A phenylalanine on a strand, beside a cluster of aliphatic side chains and bordered by charged residues, marked the binding site on the large ribosomal subunit protein mL53 from Saccharomycetales. A nanobody (VHH) against this site was edited in steps, each compared with the best design so far, the baseline. All structures and changes in binding were computed predictions, and none was checked by experiment.

Target sequence: MITKYFTSAIVRMPPAGHAAKLARVFLAQIPPRQRTDIDVQFKLLNPTETAVPEIKVKFKDGTLLDVDPLTTSTREMVETFDRHSRKLQVEDALKE

Starting nanobody sequence: EVQLVESGGGLVQAGGSLRLSCVASGITVRYAGLAWYRQPPGNERDWVATIFDENLQYADSVKGRFTVSRDNAKNTLYLQMNSLEPEDTATYYCWDFMNDIWGQGTLVTVSS

Structure prediction before any mutation:
């Protein structure tokens, strides 16, 4: 997962299930040294909360993208965020 | 291999304080995503607190009484519990939610 162009992320993780596994994969792909550059707003949901799981990313160009953690596969999530990261990567290369 | 070992539980009078420890191996506590949970006798595990980078979150029932901290040199997570009430009686667990690894738990009993 290309994280260079992330500015912030919202992660609402339930304690178990597919959405929990997806949230773990998302967070694991952010290198610890980049977590000082990316504002990760994390919340662990408890079973009694009515809040829904969420993975949302804000990019350096101000674009907001999200995936539905209940239904999205790991591959779909990575492709969704990488598609926009690659667009920004091309734009950077043209400026160099 | 990731391992978490809780300690510091015991019997304490209402209004008292305890500090729980969660000693980690196989991870670096500084960079880990960690939570405290508790299981009252005969009940489900309840969330207590979460620490991830600079994010600290507490359950409403423990806000102002419990404090989570790290000692990176000792690779240890702490839970400082003040103003303990009988309702705080539970087995307390440390959870690495990044690797989905639980500690064995430490029992806290608060007597009135």
């Amino acid at each position: 997962m290309i994280t260079k162009y992330f500015t912030s992320a919202i992660v609402r993780m339930p304690p178990a299930g597919h959405a929990a596994k997806l949230a773990r994969v998302f967070l694991a792909q952010i290198p610890p040294r980049q977590r000082t550059d990316i504002d990760v707003q994390f919340k662990l949901l408890n079973p009694t909360e009515t809040a829904v799981p969420e993975i949302k990313v804000k990019f350096k160009d101000g674009t907001l993208l999200d995936v539905d953690p209940l239904t999205t596969s790991t591959r779909e999530m990575v492709e969704t965020f990488d598609r926009h990261s690659r667009k920004l990567q091309v734009e950077d290369a043209l400026k160099e | 291999e990731v391992q978490l070992v809780e300690s510091g539980g015991g019997l304490v009078q209402a209004g008292g304080s305890l500090r729980l420890s969660c000693v980690a191996s196989g991870i670096t506590v500084r960079y880990a995503g960690l939570a405290w949970y508790r299981q009252p006798p005969g009940n489900e595990r309840d969330w207590v607190a979460t620490i991830f980078d600079e994010n600290l979150q507490y359950a409403d029932s423990v806000k102002g009484r419990f404090t989570v901290s790290r000692d990176n040199a000792k690779n240890t997570l702490y839970l400082q519990m003040n103003s303990l009430e009988p309702e705080d009686t539970a087995t307390y667990y440390c959870w690495d939610f990044m690797n989905d690894i639980w500690g064995q738990g430490t029992l806290v009993t608060v007597s009135s």

Residues are numbered sequentially along each chain, not by an antibody scheme, and all edits were to the nanobody. In the starting model, its CDR2 lay along the target strand carrying V40, F42 and L44, CDR1 met target P32 and R35, and CDR3 reached target M13, R24, L27 and F42.

## Step 1: Y31->F/D100->H

With Y31->F/D100->H, predicted affinity decreased. In CDR1, Y31 had rested against target P32 and made a backbone hydrogen bond to R35, while D100 in CDR3 had formed a salt bridge with target R24. The variant could not be placed reliably on the target. Loss of the negative charge was a plausible cause, but this step did not separate the edits.

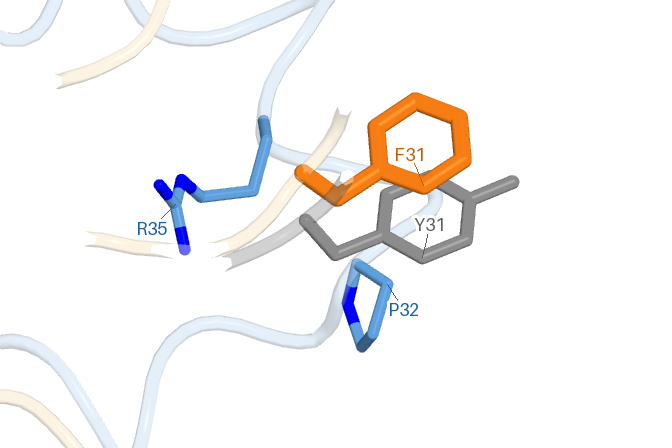
Y31->F near target P32 and R35, with the old side chain gray, the new one orange and target residues blue. Each close-up shows one of several predicted models, with close polar atoms joined by dashes; a bond that most other predictions lack is treated as absent in the text.

## Step 2: N55->D

N55->D was predicted to be deleterious. N55 in CDR2 had hydrogen-bonded to the backbone of target V40, and the variant gave no dependable model of the complex. Aspartate has a similar shape but lacks the amide hydrogen bond donor, and its charge may also have been unwelcome near target D39.

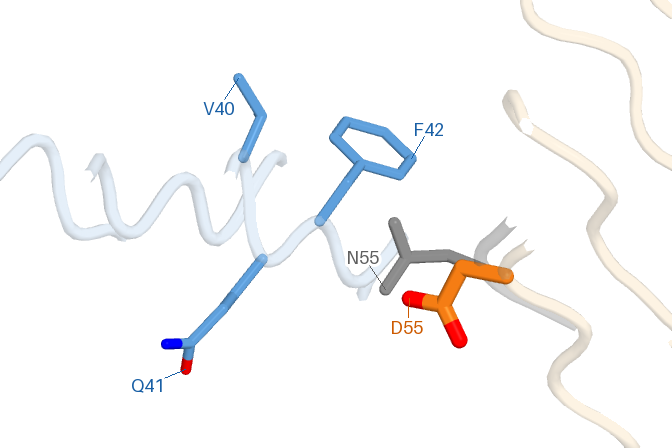
N55->D, overlaid on the earlier pose, with target V40, Q41 and F42.

## Step 3: F97->T

The F97->T variant was expected to be a weaker binder. F97 in CDR3 had packed against target M13 and F42, and with threonine the binding position became uncertain. A short, partly polar side chain probably could not cover this hydrophobic surface.

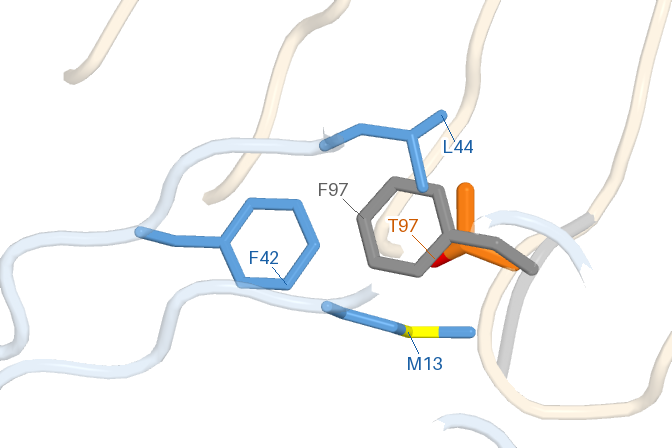
F97->T, overlaid on the earlier pose, with target M13, F42 and L44.

## Step 4: F97->H

F97->H lowered predicted affinity. Again, no reliable complex emerged in place of the packing on target M13 and F42. Histidine keeps a flat ring but is smaller and more polar, so both replacements suggested that this position needed a sizeable nonpolar side chain.

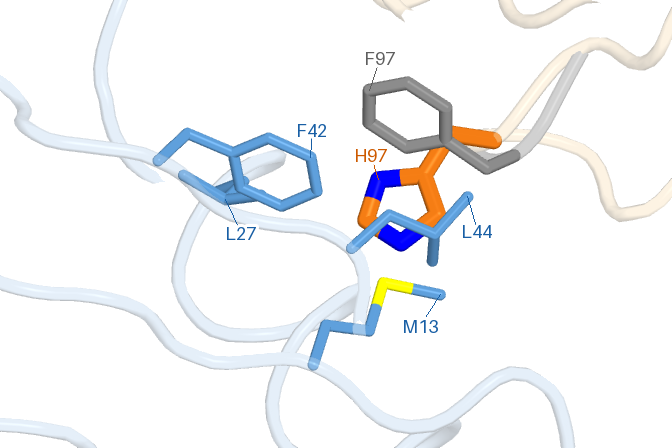
F97->H, overlaid on the earlier pose, with target M13, L27, F42 and L44.

## Step 5: D53->W

D53->W increased predicted affinity and became the baseline. D53 in CDR2 had only grazed target R35, whereas tryptophan packed against I30, R35 and V40. Its broad indole ring probably covered nonpolar surface that aspartate had left unused.

Elsewhere, nanobody F97 reached target L44 and framework W47 gained a backbone hydrogen bond to target N46. The design improved even though Y31 lost its contacts with target P32 and R35, and F52 lost R35.

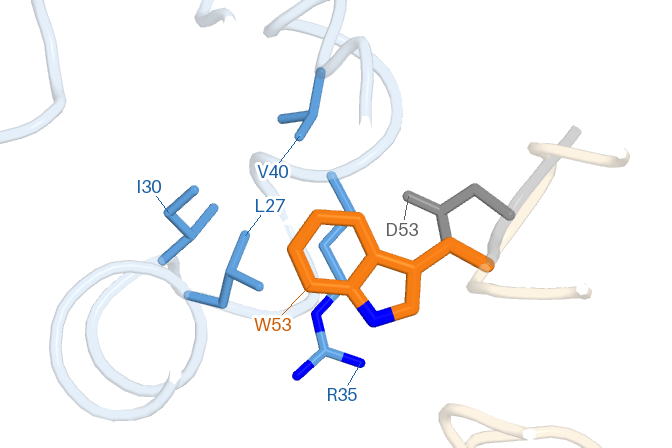
D53->W with target L27, I30, R35 and V40.

## Step 6: F52->M

F52->M was predicted to be neutral and was not retained. Methionine kept this CDR2 position against target L27 and F42 and added V40. Nanobody E54 gained target T36, but the W47 hydrogen bond was lost, as was the packing of W95 on target P15 and of F97 on M13. An aromatic ring appeared unnecessary at position 52.

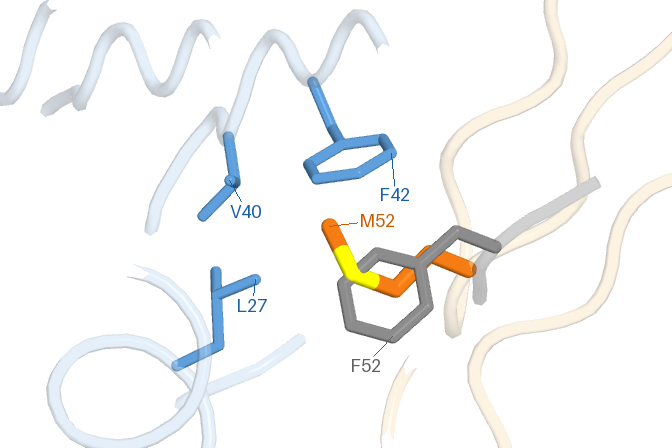
F52->M with target L27, V40 and F42.

## Step 7: A35->K/W53->Y

Predicted affinity fell sharply with A35->K/W53->Y. Nanobody A35 in CDR1 had lightly brushed target L44, and W53 had covered target I30, R35 and V40. The variant had no well-defined placement. Lysine may have brought bulk and charge too near the leucine, or tyrosine may have covered less than the indole; their effects could not be separated.

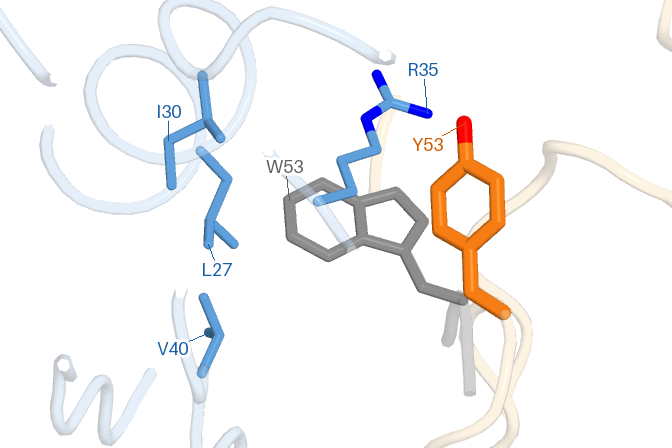
W53->Y, overlaid on the earlier pose, with target L27, I30, R35 and V40.

## Step 8: F52->L/E54->K

F52->L/E54->K produced a large increase in predicted affinity, and both edits were carried forward. F52 had contacted target L27 and F42, while leucine contacted V40 and F42, with nanobody W53 taking up L27. E54 in CDR2 had made no consistent contact, but lysine hydrogen-bonded to the backbone of target D37 and lay against D37 and D39. Y31 recovered its contacts with target P32 and R35, and the W47 hydrogen bond disappeared.

A positive charge plausibly suited the two aspartates better than a negative one, and the smaller leucine may have made room for W53. Neither edit was tested alone.

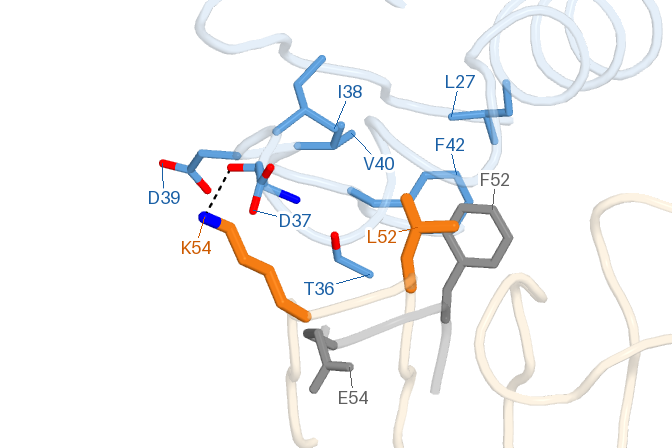
F52->L/E54->K with target L27, T36, D37, I38, D39, V40 and F42.

## Step 9: M98->F

M98->F was predicted to be strongly deleterious. Both side chains at this CDR3 position packed against target L27, but in the variant W53 lost target I38, and K54 lost its hydrogen bond to D37 and its contact with D39. The rigid ring may have shifted the nanobody enough to loosen CDR2, where flexible methionine had not.

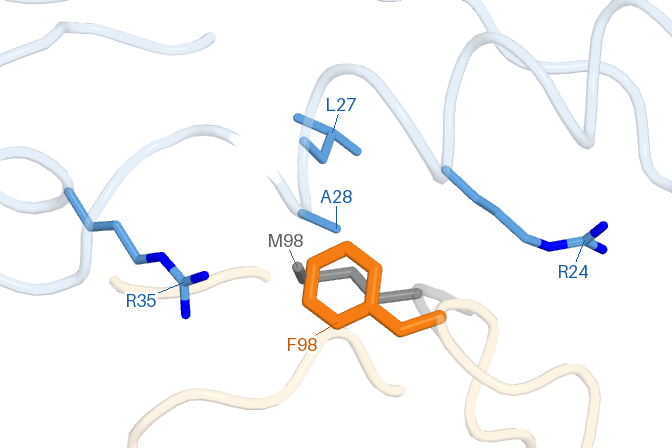
M98->F with target R24, L27, A28 and R35.

## Step 10: D100->E

D100->E gave an expected weaker binder. Glutamate preserved both the packing and the salt bridge with target R24. Nanobody M98 gained target A28, while K54 lost D39. These small changes did not clearly explain the result, although the longer acid may have fitted the arginine less well.

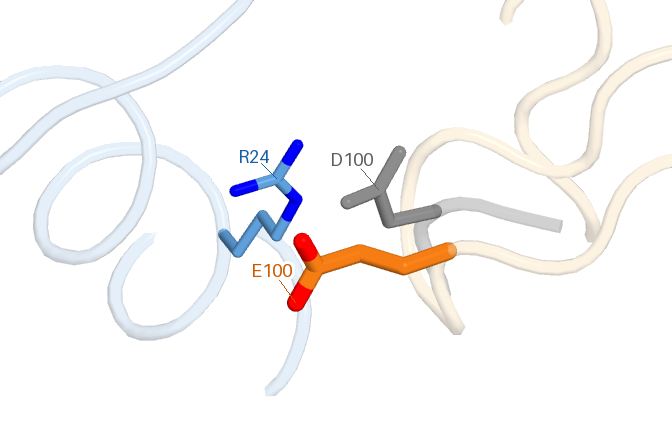
D100->E with target R24.

## Step 11: L52->Y/W53->Y

L52->Y/W53->Y greatly decreased predicted affinity. Y52 hydrogen-bonded to target R35 and the L27 backbone and packed on L27, R35 and V40, but gave up the leucine's contact with F42. Y53 packed against and hydrogen-bonded to R35, abandoning L27, I30, I38 and V40.

Nanobody W95 and M98 gained target M13 and A28, respectively, while Y31 lost P32 and K54 lost its D37 hydrogen bond and D39 contact. The new hydrogen bonds apparently did not make up for the lost hydrophobic packing.

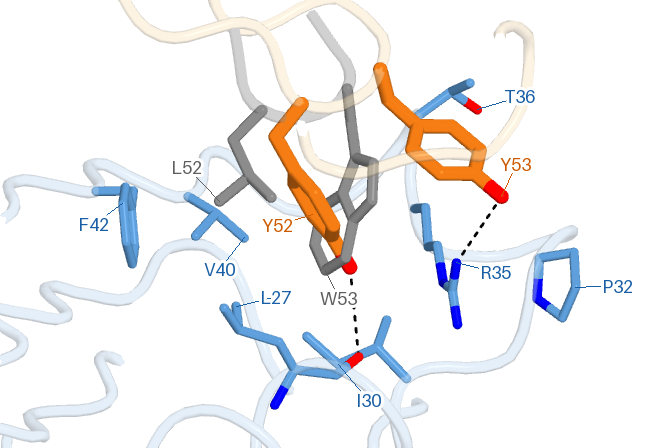
L52->Y/W53->Y with target L27, I30, P32, R35, T36, V40 and F42.

## Step 12: L52->K/N55->S

The L52->K/N55->S variant was expected to be a much weaker binder. L52 had sat against target V40 and F42, and N55 had bonded to the V40 backbone; the variant could not be positioned with confidence. Lysine would put a charge on a nonpolar patch and serine might fall short of the backbone, so either could have contributed.

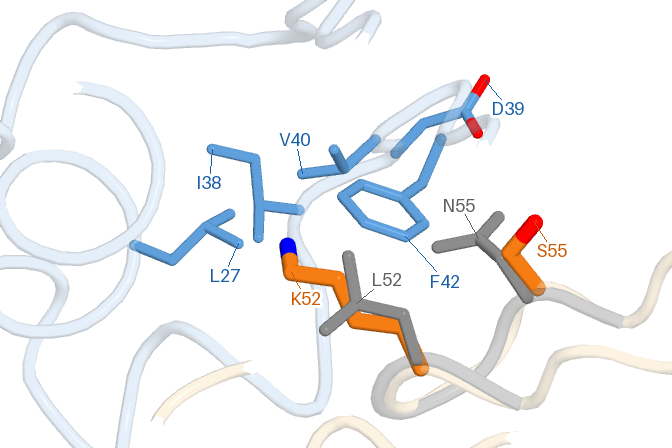
L52->K/N55->S, overlaid on the earlier pose, with target L27, I38, D39, V40 and F42.

## Step 13: L52->M/D100->W

For L52->M/D100->W, predicted affinity dropped substantially. M52 kept target V40 and F42 and added L27. W100 spread over target M13, P15 and R24 but could not form the salt bridge. Nanobody N55 gained a hydrogen bond to target D39 and packing on V40 and Q41, whereas T50 lost F42 and W53 lost L27 and I38. Both the missing charge pair and the reduced reach of W53 were plausible causes.

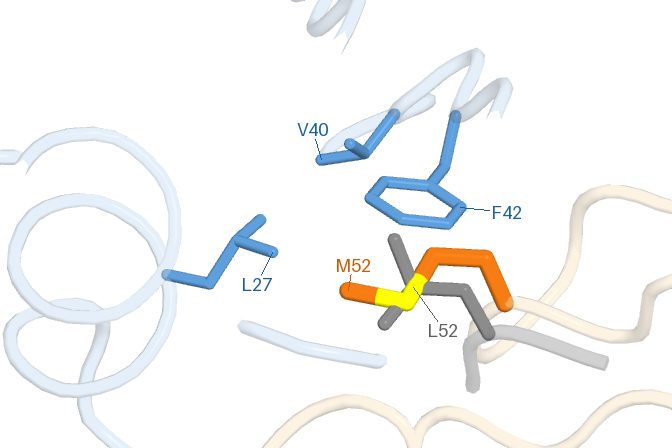
L52->M with target L27, V40 and F42.

## Step 14: L52->W

L52->W was predicted to be highly deleterious. Tryptophan added target L27 to the leucine's contacts with V40 and F42, but its neighbor W53 lost L27, and Y31 detached from target P32 and R35. Nanobody W47 gained contacts with target L44 and N46, and M98 with A28. This single edit suggested that a bulky residue at 52 competed with W53 for the same surface.

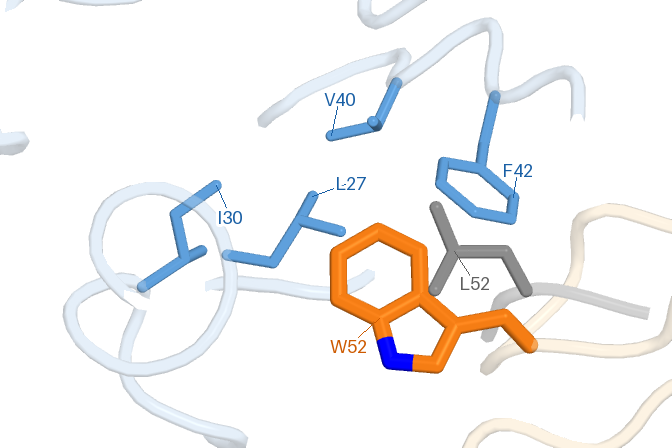
L52->W with target L27, I30, V40 and F42.

## Step 15: Y31->H/N55->P

A large decrease in predicted affinity followed Y31->H/N55->P. H31 barely reached target R35, without the earlier backbone hydrogen bond or packing on P32. P55 made only marginal contact with target V40 and had no donor to replace the asparagine's bond.

Nanobody M98 gained target R24, but L52 lost V40, W53 lost I38 and K54 lost its bond to D37. Proline may have distorted CDR2, though the share due to histidine was unknown.

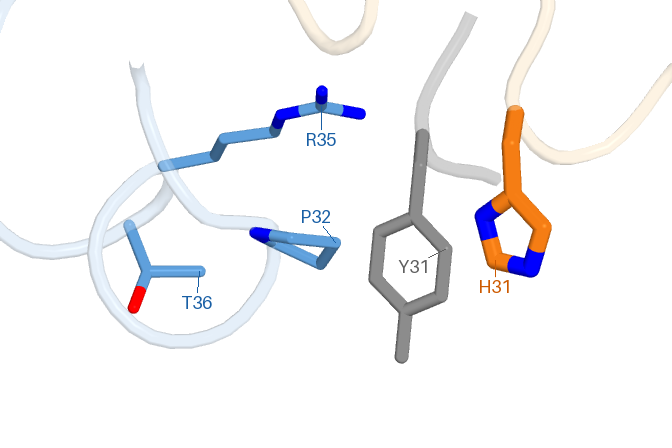
Y31->H with target P32, R35 and T36.

## Step 16: Y31->F

Y31->F left predicted affinity essentially unchanged and was not adopted. Phenylalanine kept the packing on target P32 and the backbone hydrogen bond to R35, and also lay against R35. The tyrosine hydroxyl thus seemed dispensable. This pointed to D100->H as the likelier cause of the decrease in step 1, although the baseline had since changed.

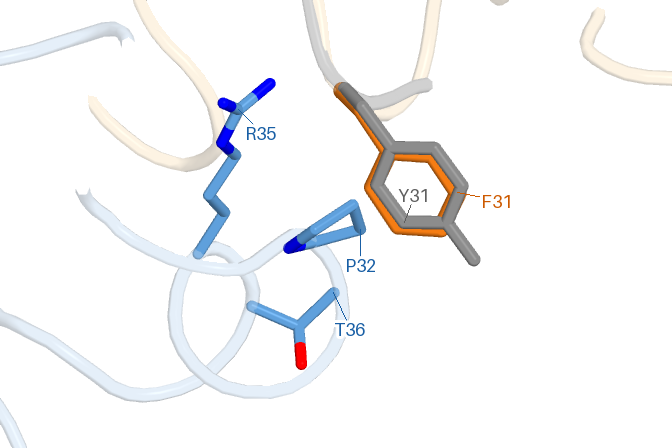
Y31->F with target P32, R35 and T36.

## Step 17: Q57->D

Q57->D was predicted to be beneficial and entered the baseline. Q57 in CDR2 had hydrogen-bonded to the backbone of target F42, whereas aspartate formed a salt bridge with the adjacent K43. The charge pair apparently outweighed the lost bond. Unlike position 55, this position offered an aspartate a positively charged partner.

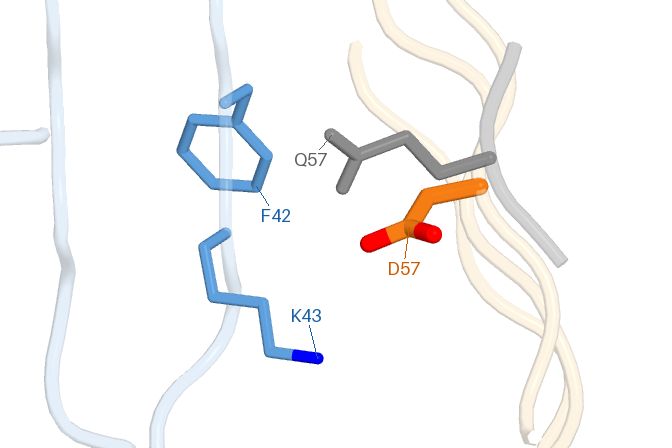
Q57->D with target F42 and K43.

## Step 18: D100->T

D100->T reduced predicted affinity. Threonine hardly contacted target R24, and the salt bridge was gone. Nanobody M98 gained R24 and Y37 gained target L44, but Y31 lost its packing on R35, L52 lost V40 and K54 lost its bond to D37. Together with the glutamate result, this suggested that both charge and length mattered at position 100.

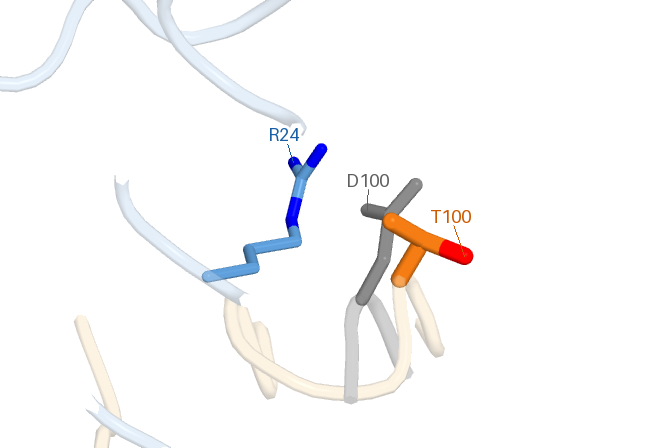
D100->T with target R24.

## The final design

The best design came from step 17 and carried F52->L/D53->W/E54->K/Q57->D, all in CDR2. It was expected to be a much stronger binder than the starting nanobody, and its interface was modelled with confidence.

Final nanobody sequence: EVQLVESGGGLVQAGGSLRLSCVASGITVRYAGLAWYRQPPGNERDWVATILWKNLDYADSVKGRFTVSRDNAKNTLYLQMNSLEPEDTATYYCWDFMNDIWGQGTLVTVSS

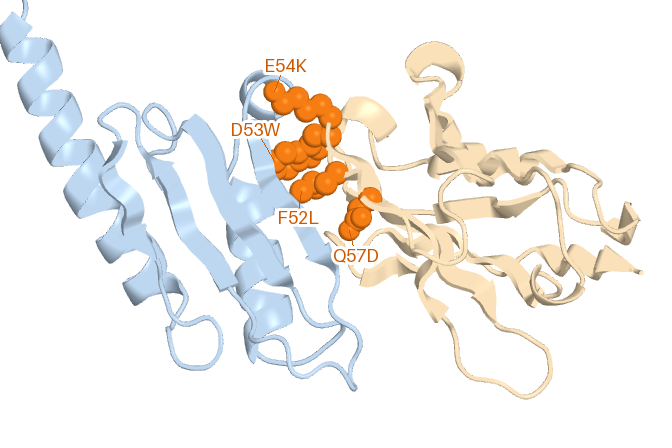
The final complex, with the target pale blue, the nanobody pale orange and side chains that differ from the start as orange spheres.

## What the predictions favored

The predictions favored hydrophobic coverage of the center of the site. Nanobody W53 spanned target L27, I30, R35, I38 and V40, with a compact L52 beside it on L27, V40 and F42. F97 covered target M13, F42 and L44, supported by T50 on F42, W95 on P15 and L44, and a flexible M98 on L27. Either tyrosine or phenylalanine served at position 31, against target P32 and R35.

Around this core, the preferred design matched the target's charges, with D100 at R24, D57 at K43 and K54 near D37 and D39. It also kept N55 bonded to the target V40 backbone.

The predictions argued against tryptophan at 52, phenylalanine at 98, smaller polar residues at 97, aspartate at 55 and even a longer acid at 100. Tyrosine at 52 or 53, lysine at 35 or 52, histidine at 31 or 100, tryptophan at 100 and serine or proline at 55 fared poorly too, but were tested only in combinations. Added contacts often came with lower predicted affinity when W53 or K54 lost contacts of their own.